# Binder variants against a Chloroflexota YtkA-like domain-containing protein

The target is a YtkA-like domain-containing protein from Chloroflexota.

Target sequence: MQVDFAFICDYADASNKINALGIGFDTIMAQKAPVKHPSFFLVIQMRATIVEAGEKNFEVHLIDDDGREIVPSLKGKINIPRPPAGTENTGRIAMRYDNIEFPNFGSYSIHIVVEGHEMVRIPLRVAQAPGPVTQ

Starting minibinder sequence: SLLNKAQEFALSKAAPRGEENLKAFKEEVKKDPLSYEEKKEILEELKKVIKNFELSEEYRKKVYKAIEEVLKELQ

Predicted starting complex, target first:
Amino acid sequence: MQVDFAFICDYADASNKINALGIGFDTIMAQKAPVKHPSFFLVIQMRATIVEAGEKNFEVHLIDDDGREIVPSLKGKINIPRPPAGTENTGRIAMRYDNIEFPNFGSYSIHIVVEGHEMVRIPLRVAQAPGPVTQ
Amino acid sequence: SLLNKAQEFALSKAAPRGEENLKAFKEEVKKDPLSYEEKKEILEELKKVIKNFELSEEYRKKVYKAIEEVLKELQ
Repeated sequence: MQVDFAFICDYADASNKINALGIGFDTIMAQKAPVKHPSFFLVIQMRATIVEAGEKNFEVHLIDDDGREIVPSLKGKINIPRPPAGTENTGRIAMRYDNIEFPNFGSYSIHIVVEGHEMVRIPLRVAQAPGPVTQ
Repeated sequence: SLLNKAQEFALSKAAPRGEENLKAFKEEVKKDPLSYEEKKEILEELKKVIKNFELSEEYRKKVYKAIEEVLKELQ
């Protein structure tokens, strides 16, 4: 099972194909912590073969550099259907992270785990914006 | 398939990423170009698919309420 692409961005939807804006989103700047960010999206396209079809446990985590989850993880089961034609099938997901509070400046990451294997790790930095210029 | 569409709706539109996701969910379903009958089938299947996710009981109730509200508005 493979990842074709994964990223975070300013906006996305996946009702058919992926529409995504602001790809290359990797840093949130703010004056003070804790930092609330209005929204961003996680996008992933996964590719599975015939032998990989079926029900899969999956998890999505957003963690700080100590491994602490800053929002509840998403855990569940997804069904990956057999390919209708050929030997492979693809799936696409766009998930909204809404009004997330980051407790501290520092490094964070988003992890996607399928059947206990980490498939994706996306870094995200939360950094202090420069203060006002003094003379 | 119906199951695949319901899973995509659950993951992209209804999964618990904040209160604004449920507000956006209703707007996105209404704007979707699918027919009323297709949307109804997906939303009914979504009620079953949501059970596959580990959600708080409070949030799960909000999701079911949002689905029912959209179903009524689509009629």

All structures here, and all verdicts on whether a replacement helps, harms or preserves binding, are computed rather than measured.

## 1. What does E8Q do?

E8Q is predicted to diminish binding. Glu8, in the binder's first helix, only grazes target Ala14, Ser15 and Arg92. Glutamine keeps its length and removes its charge, but the variant cannot be placed reliably on the target. Such faint contacts do not explain the loss.

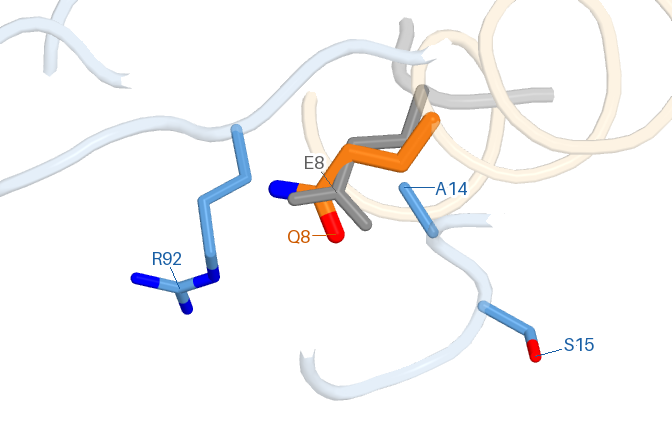
E8Q laid onto the earlier design's pose near target Ala14, Ser15 and Arg92, with the old side chain gray, the new one orange and target residues blue. These views use one predicted model apiece and draw its polar contacts as dashes; the discussion ignores those that don't recur across predictions.

## 2. How does P16W fare?

P16W brings a predicted loss. Pro16 lies in the binder loop after the first helix and has no lasting target contact. With tryptophan, the binding geometry becomes uncertain. Proline restricts the backbone, so it may help shape this loop.

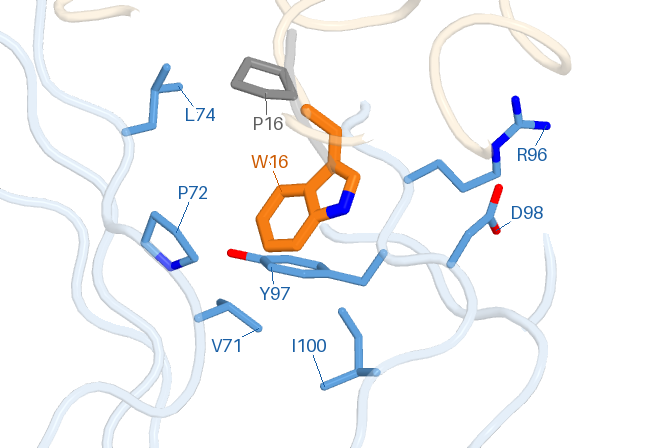
P16W with target residues including Val71, Leu74 and Tyr97.

## 3. What follows from E54L?

E54L is predicted to impair binding. Binder loop residue Glu54 rests against target Lys75, and their backbones share a hydrogen bond. Leucine could in principle keep that bond, yet no dependable arrangement emerges. An acidic side chain may suit the neighboring lysine better than a hydrophobic one.

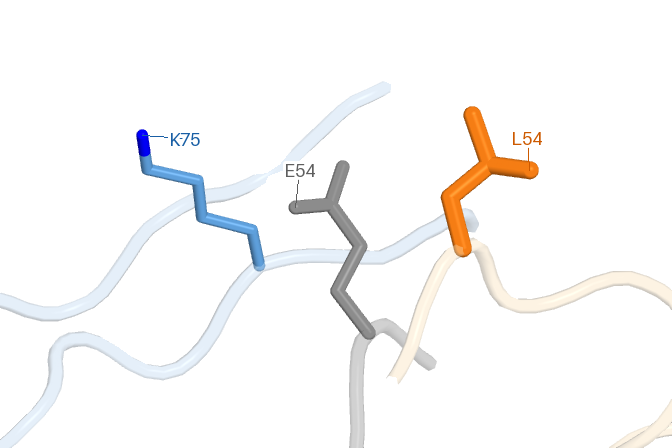
E54L laid onto the earlier design's pose beside target Lys75.

## 4. What happens with E8L?

The prediction for E8L is a loss. Leucine replaces the glutamate that skims target Ala14, Ser15 and Arg92, leaving the binder's placement in doubt. Its side chain cannot form hydrogen bonds, which may be a drawback in these polar surroundings.

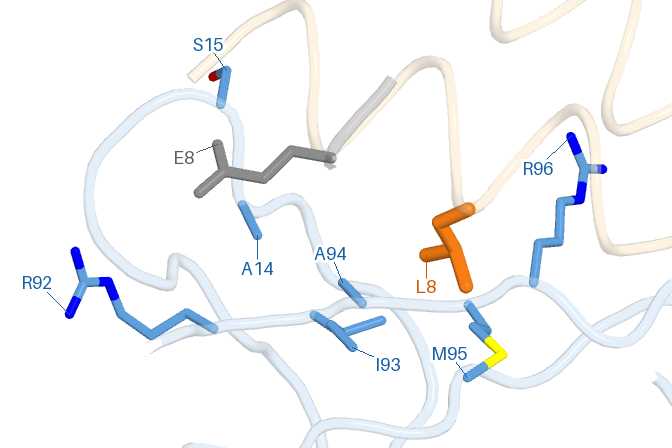
E8L laid onto the earlier design's pose near target Ala14, Ser15 and Arg92 through Arg96.

## 5. What is the effect of N4D?

N4D is predicted to diminish binding. Asn4, early in the binder's first helix, lies against target Pro81, while the aspartate variant has no trustworthy bound structure. The two side chains are similar in size, so the added charge or the lost hydrogen bond donor may be responsible.

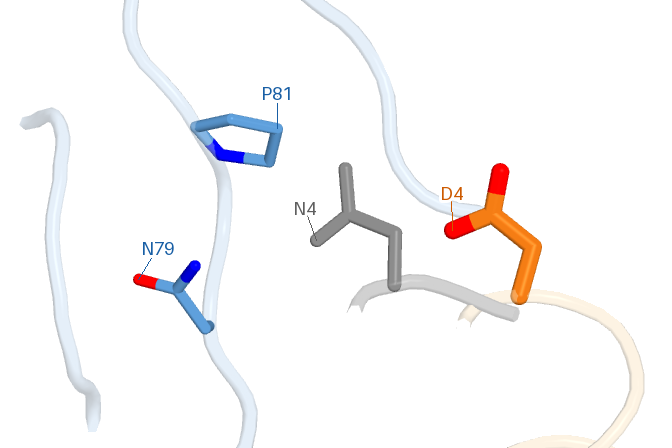
N4D with target Asn79 and Pro81.

## 6. What does F53L do?

A predicted loss follows F53L. Binder loop residue Phe53 covers Leu74 and Gly76 on a target strand, and with leucine the fit is unresolved. Glycine has no side chain, and a broad, flat ring probably fills the space above it better than a smaller, branched group.

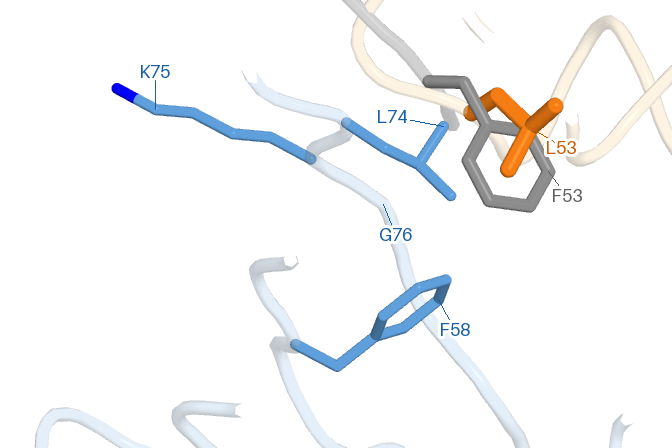
F53L with target Phe58, Leu74, Lys75 and Gly76.

## 7. How does P16R fare?

P16R is predicted to impair binding. Arginine replaces a binder proline with no persistent target contact, and no convincing complex results. Since aromatic and charged replacements both lose ground, proline's hold on the loop's shape is a plausible common explanation.

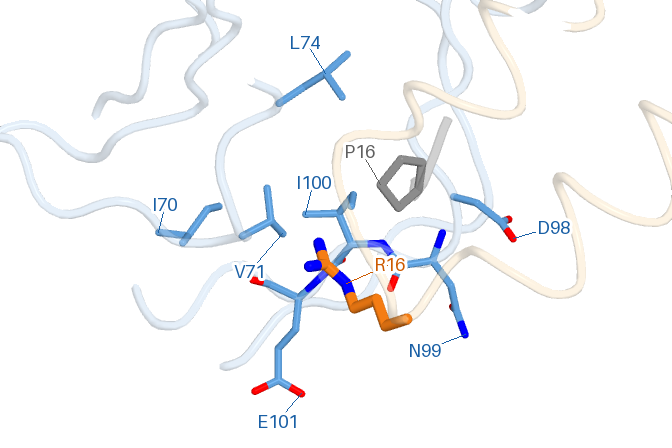
P16R laid onto the earlier design's pose near target residues including Val71, Leu74 and Asp98.

## 8. What happens with K13L?

K13L is predicted to boost binding, and it becomes the working design. Lys13, in the binder's first helix, only brushes target Ser15, and leucine makes no consistent target contact. The new contacts arise nearby: binder Ala15 meets target Met95, and binder Pro16 meets target Val71 and Met95. The benefit therefore seems indirect, perhaps from leucine settling the end of the helix and the adjoining loop.

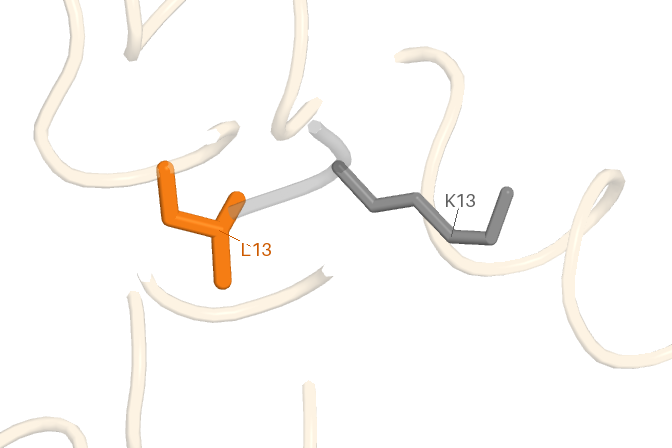
K13L with the old binder laid onto the new pose and no target residue close enough to draw.

## 9. What follows from E8N?

E8N gives a predicted gain and joins K13L in the working design. Before this replacement, binder Glu8 now forms hydrogen bonds to the backbone of target Ala14 and Ser15, but sits near the like charge of target Asp13. Asn8 sheds that charge and bonds to the backbone of target Ala14, Arg92 and Ala94. Binder Asn4 also gains bonds to the backbone of target Ala14 and Arg92, although binder Pro16 loses touch with target Met95.

Glutamine and leucine remove the charge too, so asparagine's short reach and polar amide probably matter. The comparison is imperfect, because those variants lack K13L.

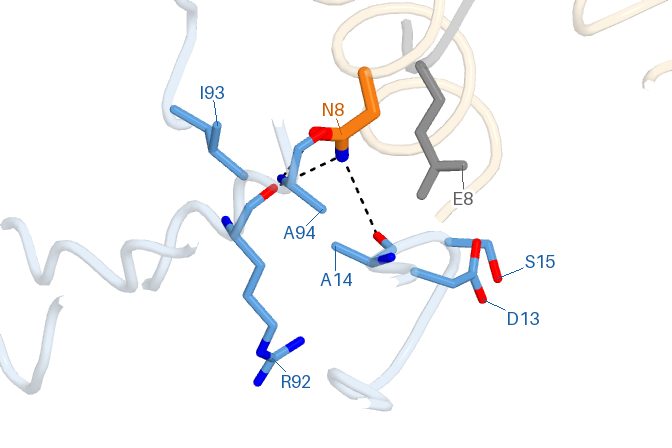
E8N with target Asp13, Ala14, Ser15, Arg92, Ile93 and Ala94.

## 10. What is the effect of Q7A?

Q7A is predicted to impair binding severely. Gln7, in the binder's first helix, leans on target Asn79 and forms a hydrogen bond to its backbone. Alanine has neither the reach nor the polar group for this, and the variant finds no reliable placement. Glutamine likely helps anchor the helix to this strand.

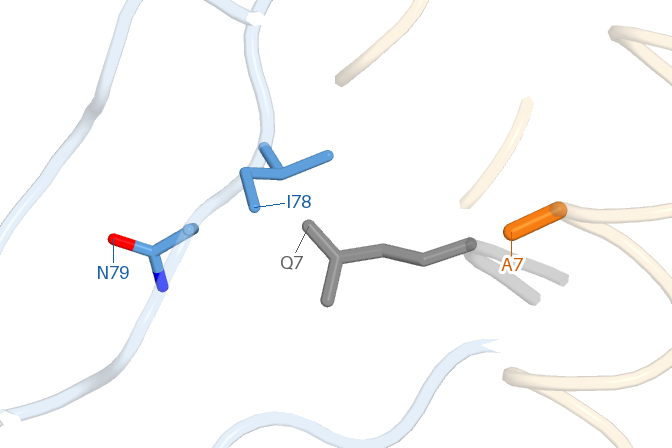
Q7A laid onto the earlier design's pose beside target Ile78 and Asn79.

## 11. What does E54M do?

E54M causes a large predicted loss. Binder Glu54 contacts target Lys75 and pairs with its backbone, whereas methionine leaves the complex poorly defined. As with leucine, losing a negative charge beside the lysine may matter, though no salt bridge is seen to confirm this.

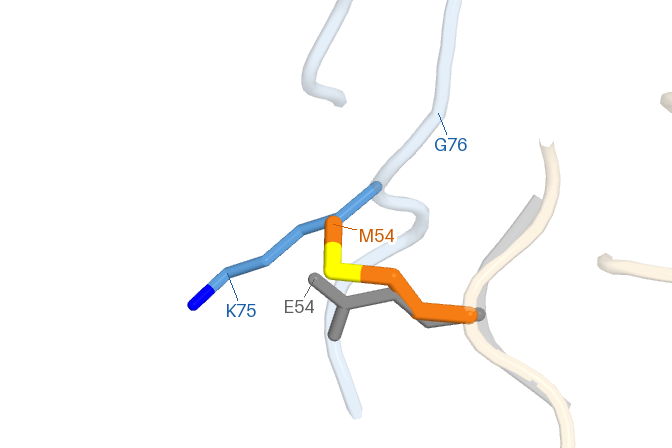
E54M laid onto the earlier design's pose near target Lys75 and Gly76.

## 12. How does A15S fare?

A15S is predicted to diminish binding. In the binder's loop, serine keeps alanine's contact with target Met95 and adds a hydrogen bond to the backbone of target Arg96. However, binder Ala14 parts from target Leu74, and binder Arg17 loses its bond to the target Asn99 backbone and its contact with target Ile100. The new bond apparently shifts the loop at too high a cost.

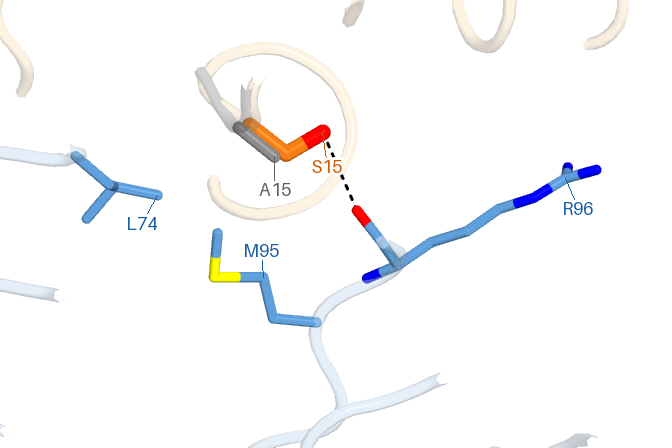
A15S with target Leu74, Met95 and Arg96.

## 13. What happens with R17K?

R17K leaves predicted binding about the same, so the working design keeps arginine. Binder loop residue Arg17 bonds to the backbone of target Asp98 and Asn99 and touches Asn99 and Ile100. Lysine retains only the interactions with Asn99, suggesting that the others add little while a long, positive side chain remains.

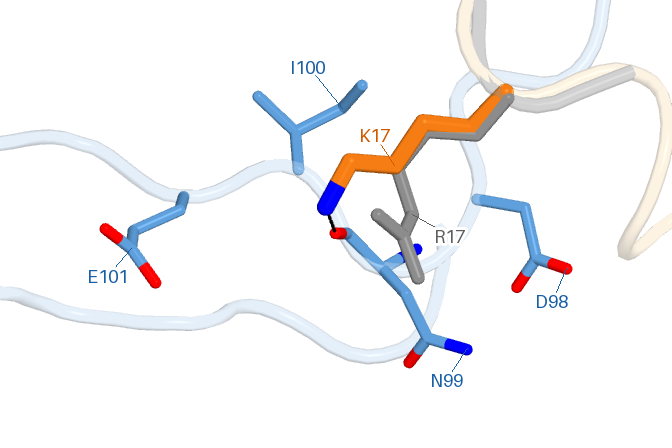
R17K with target Asp98, Asn99, Ile100 and Glu101.

## 14. What follows from F53R?

Predicted binding falls sharply with F53R. The binder loses the ring that lies over target Leu74 and Gly76, and its position becomes uncertain. A flexible, charged side chain probably suits this nonpolar patch poorly. Together with F53L, this points to a need for both shape and hydrophobicity.

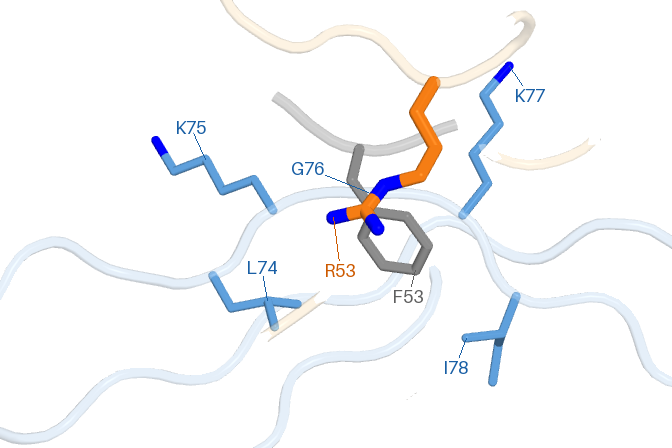
F53R laid onto the earlier design's pose along target Leu74 through Ile78.

## 15. What is the effect of S12N?

S12N is predicted to improve binding greatly and is carried into the working design. Ser12, in the binder's first helix, scarcely reaches target Arg96. Asn12 forms hydrogen bonds to the backbone of target Ala94 and Arg96 and rests against Met95, while binder Glu20 gains a bond to target Asn99. An amide can both donate and accept hydrogen bonds, which likely matches the exposed backbone of this strand.

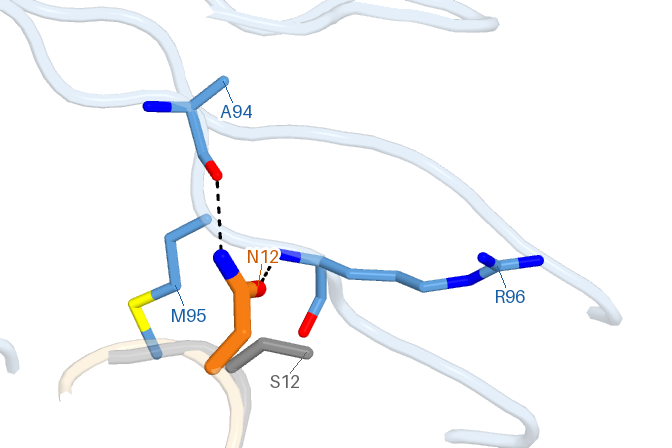
S12N with target Ala94, Met95 and Arg96.

## 16. What does N12K do?

N12K produces a large predicted loss. Lysine gives up asparagine's bonds to the target Ala94 and Arg96 backbone and its contact with Met95, and merely grazes target Asp13 and Ala94. Binder Asn8 picks up a bond to the target Ala14 backbone, which does not compensate. Lysine is longer and can only donate hydrogen bonds, so it seems unable to stand in for the amide.

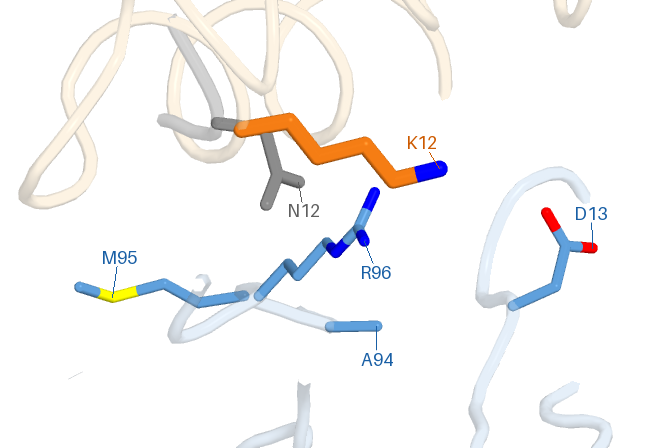
N12K with target Asp13, Ala94, Met95 and Arg96.

## 17. How does L11E fare?

L11E is predicted to diminish binding substantially. Leu11, in the binder's first helix, nestles among target Phe58, Leu74, Ile93 and Met95, of which glutamate keeps only Ile93. Binder Leu3 also leaves target Pro81, and binder Asn4 and Gln7 lose their bonds to the backbone of target Arg92 and Asn79, respectively. A charge in this hydrophobic patch probably unseats the helix.

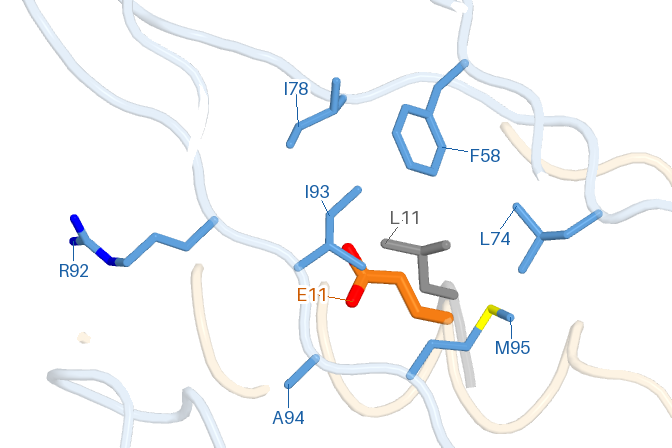
L11E with target residues including Phe58, Leu74, Ile93 and Met95.

## 18. What happens with L11V?

L11V yields a predicted gain and enters the working design. Valine no longer reaches target Phe58 but keeps leucine's contacts with target Leu74, Ile93 and Met95, and binder Asn8 gains a contact with Ile93. A smaller side chain that stays hydrophobic may let the helix sit more snugly against the strand.

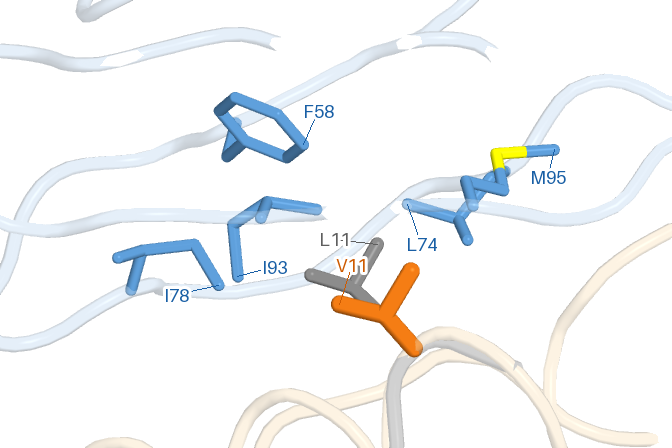
L11V with target Phe58, Leu74, Ile78, Ile93 and Met95.

## Which design comes out best?

The best design combines E8N/L11V/S12N/K13L. It is predicted to bind far better than the starting design, and its interface is modelled with confidence.

Final sequence: SLLNKAQNFAVNLAAPRGEENLKAFKEEVKKDPLSYEEKKEILEELKKVIKNFELSEEYRKKVYKAIEEVLKELQ

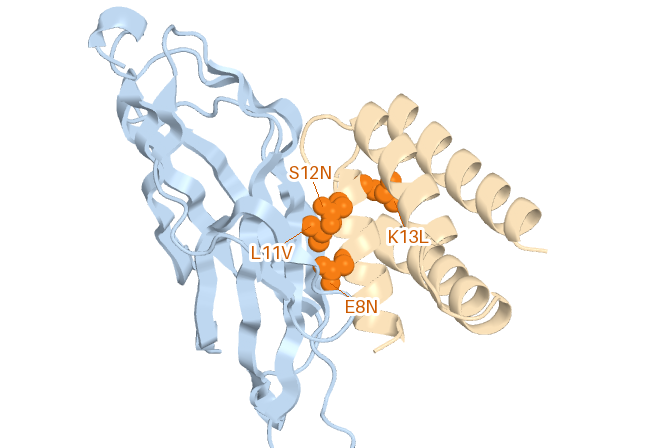
The final complex, with the target pale blue, the binder pale orange and the side chains that differ from the start as orange spheres.

## What does this target want from a binder?

The predictions favor a helix that offers amide side chains to the target's backbone. Binder Asn4 bonds to target Ala14 and Arg92, Gln7 to Asn79, Asn8 to Arg92 and Ala94, and Asn12 to Ala94 and Arg96. Between them, position 11 does best with a compact hydrophobic residue, valine, against target Leu74, Ile93 and Met95.

In and beside the following loop, the predictions favor binder Leu13, apparently for an indirect role, Ala15 against target Met95, and Pro16 against target Val71 and Tyr97. Arginine or lysine serves at position 17. Farther along, binder Asn52 and Glu54 pair with the backbone of target Lys77 and Lys75, while the ring of binder Phe53 covers target Leu74 and Gly76.

The predictions argue against a negative charge at binder positions 4 or 11, alanine at 7, glutamine or leucine at 8, lysine at 12, bulky replacements for Pro16, removing the ring at 53, and hydrophobic replacements at 54. They also disfavor serine at 15, where an added hydrogen bond comes at the expense of neighboring contacts.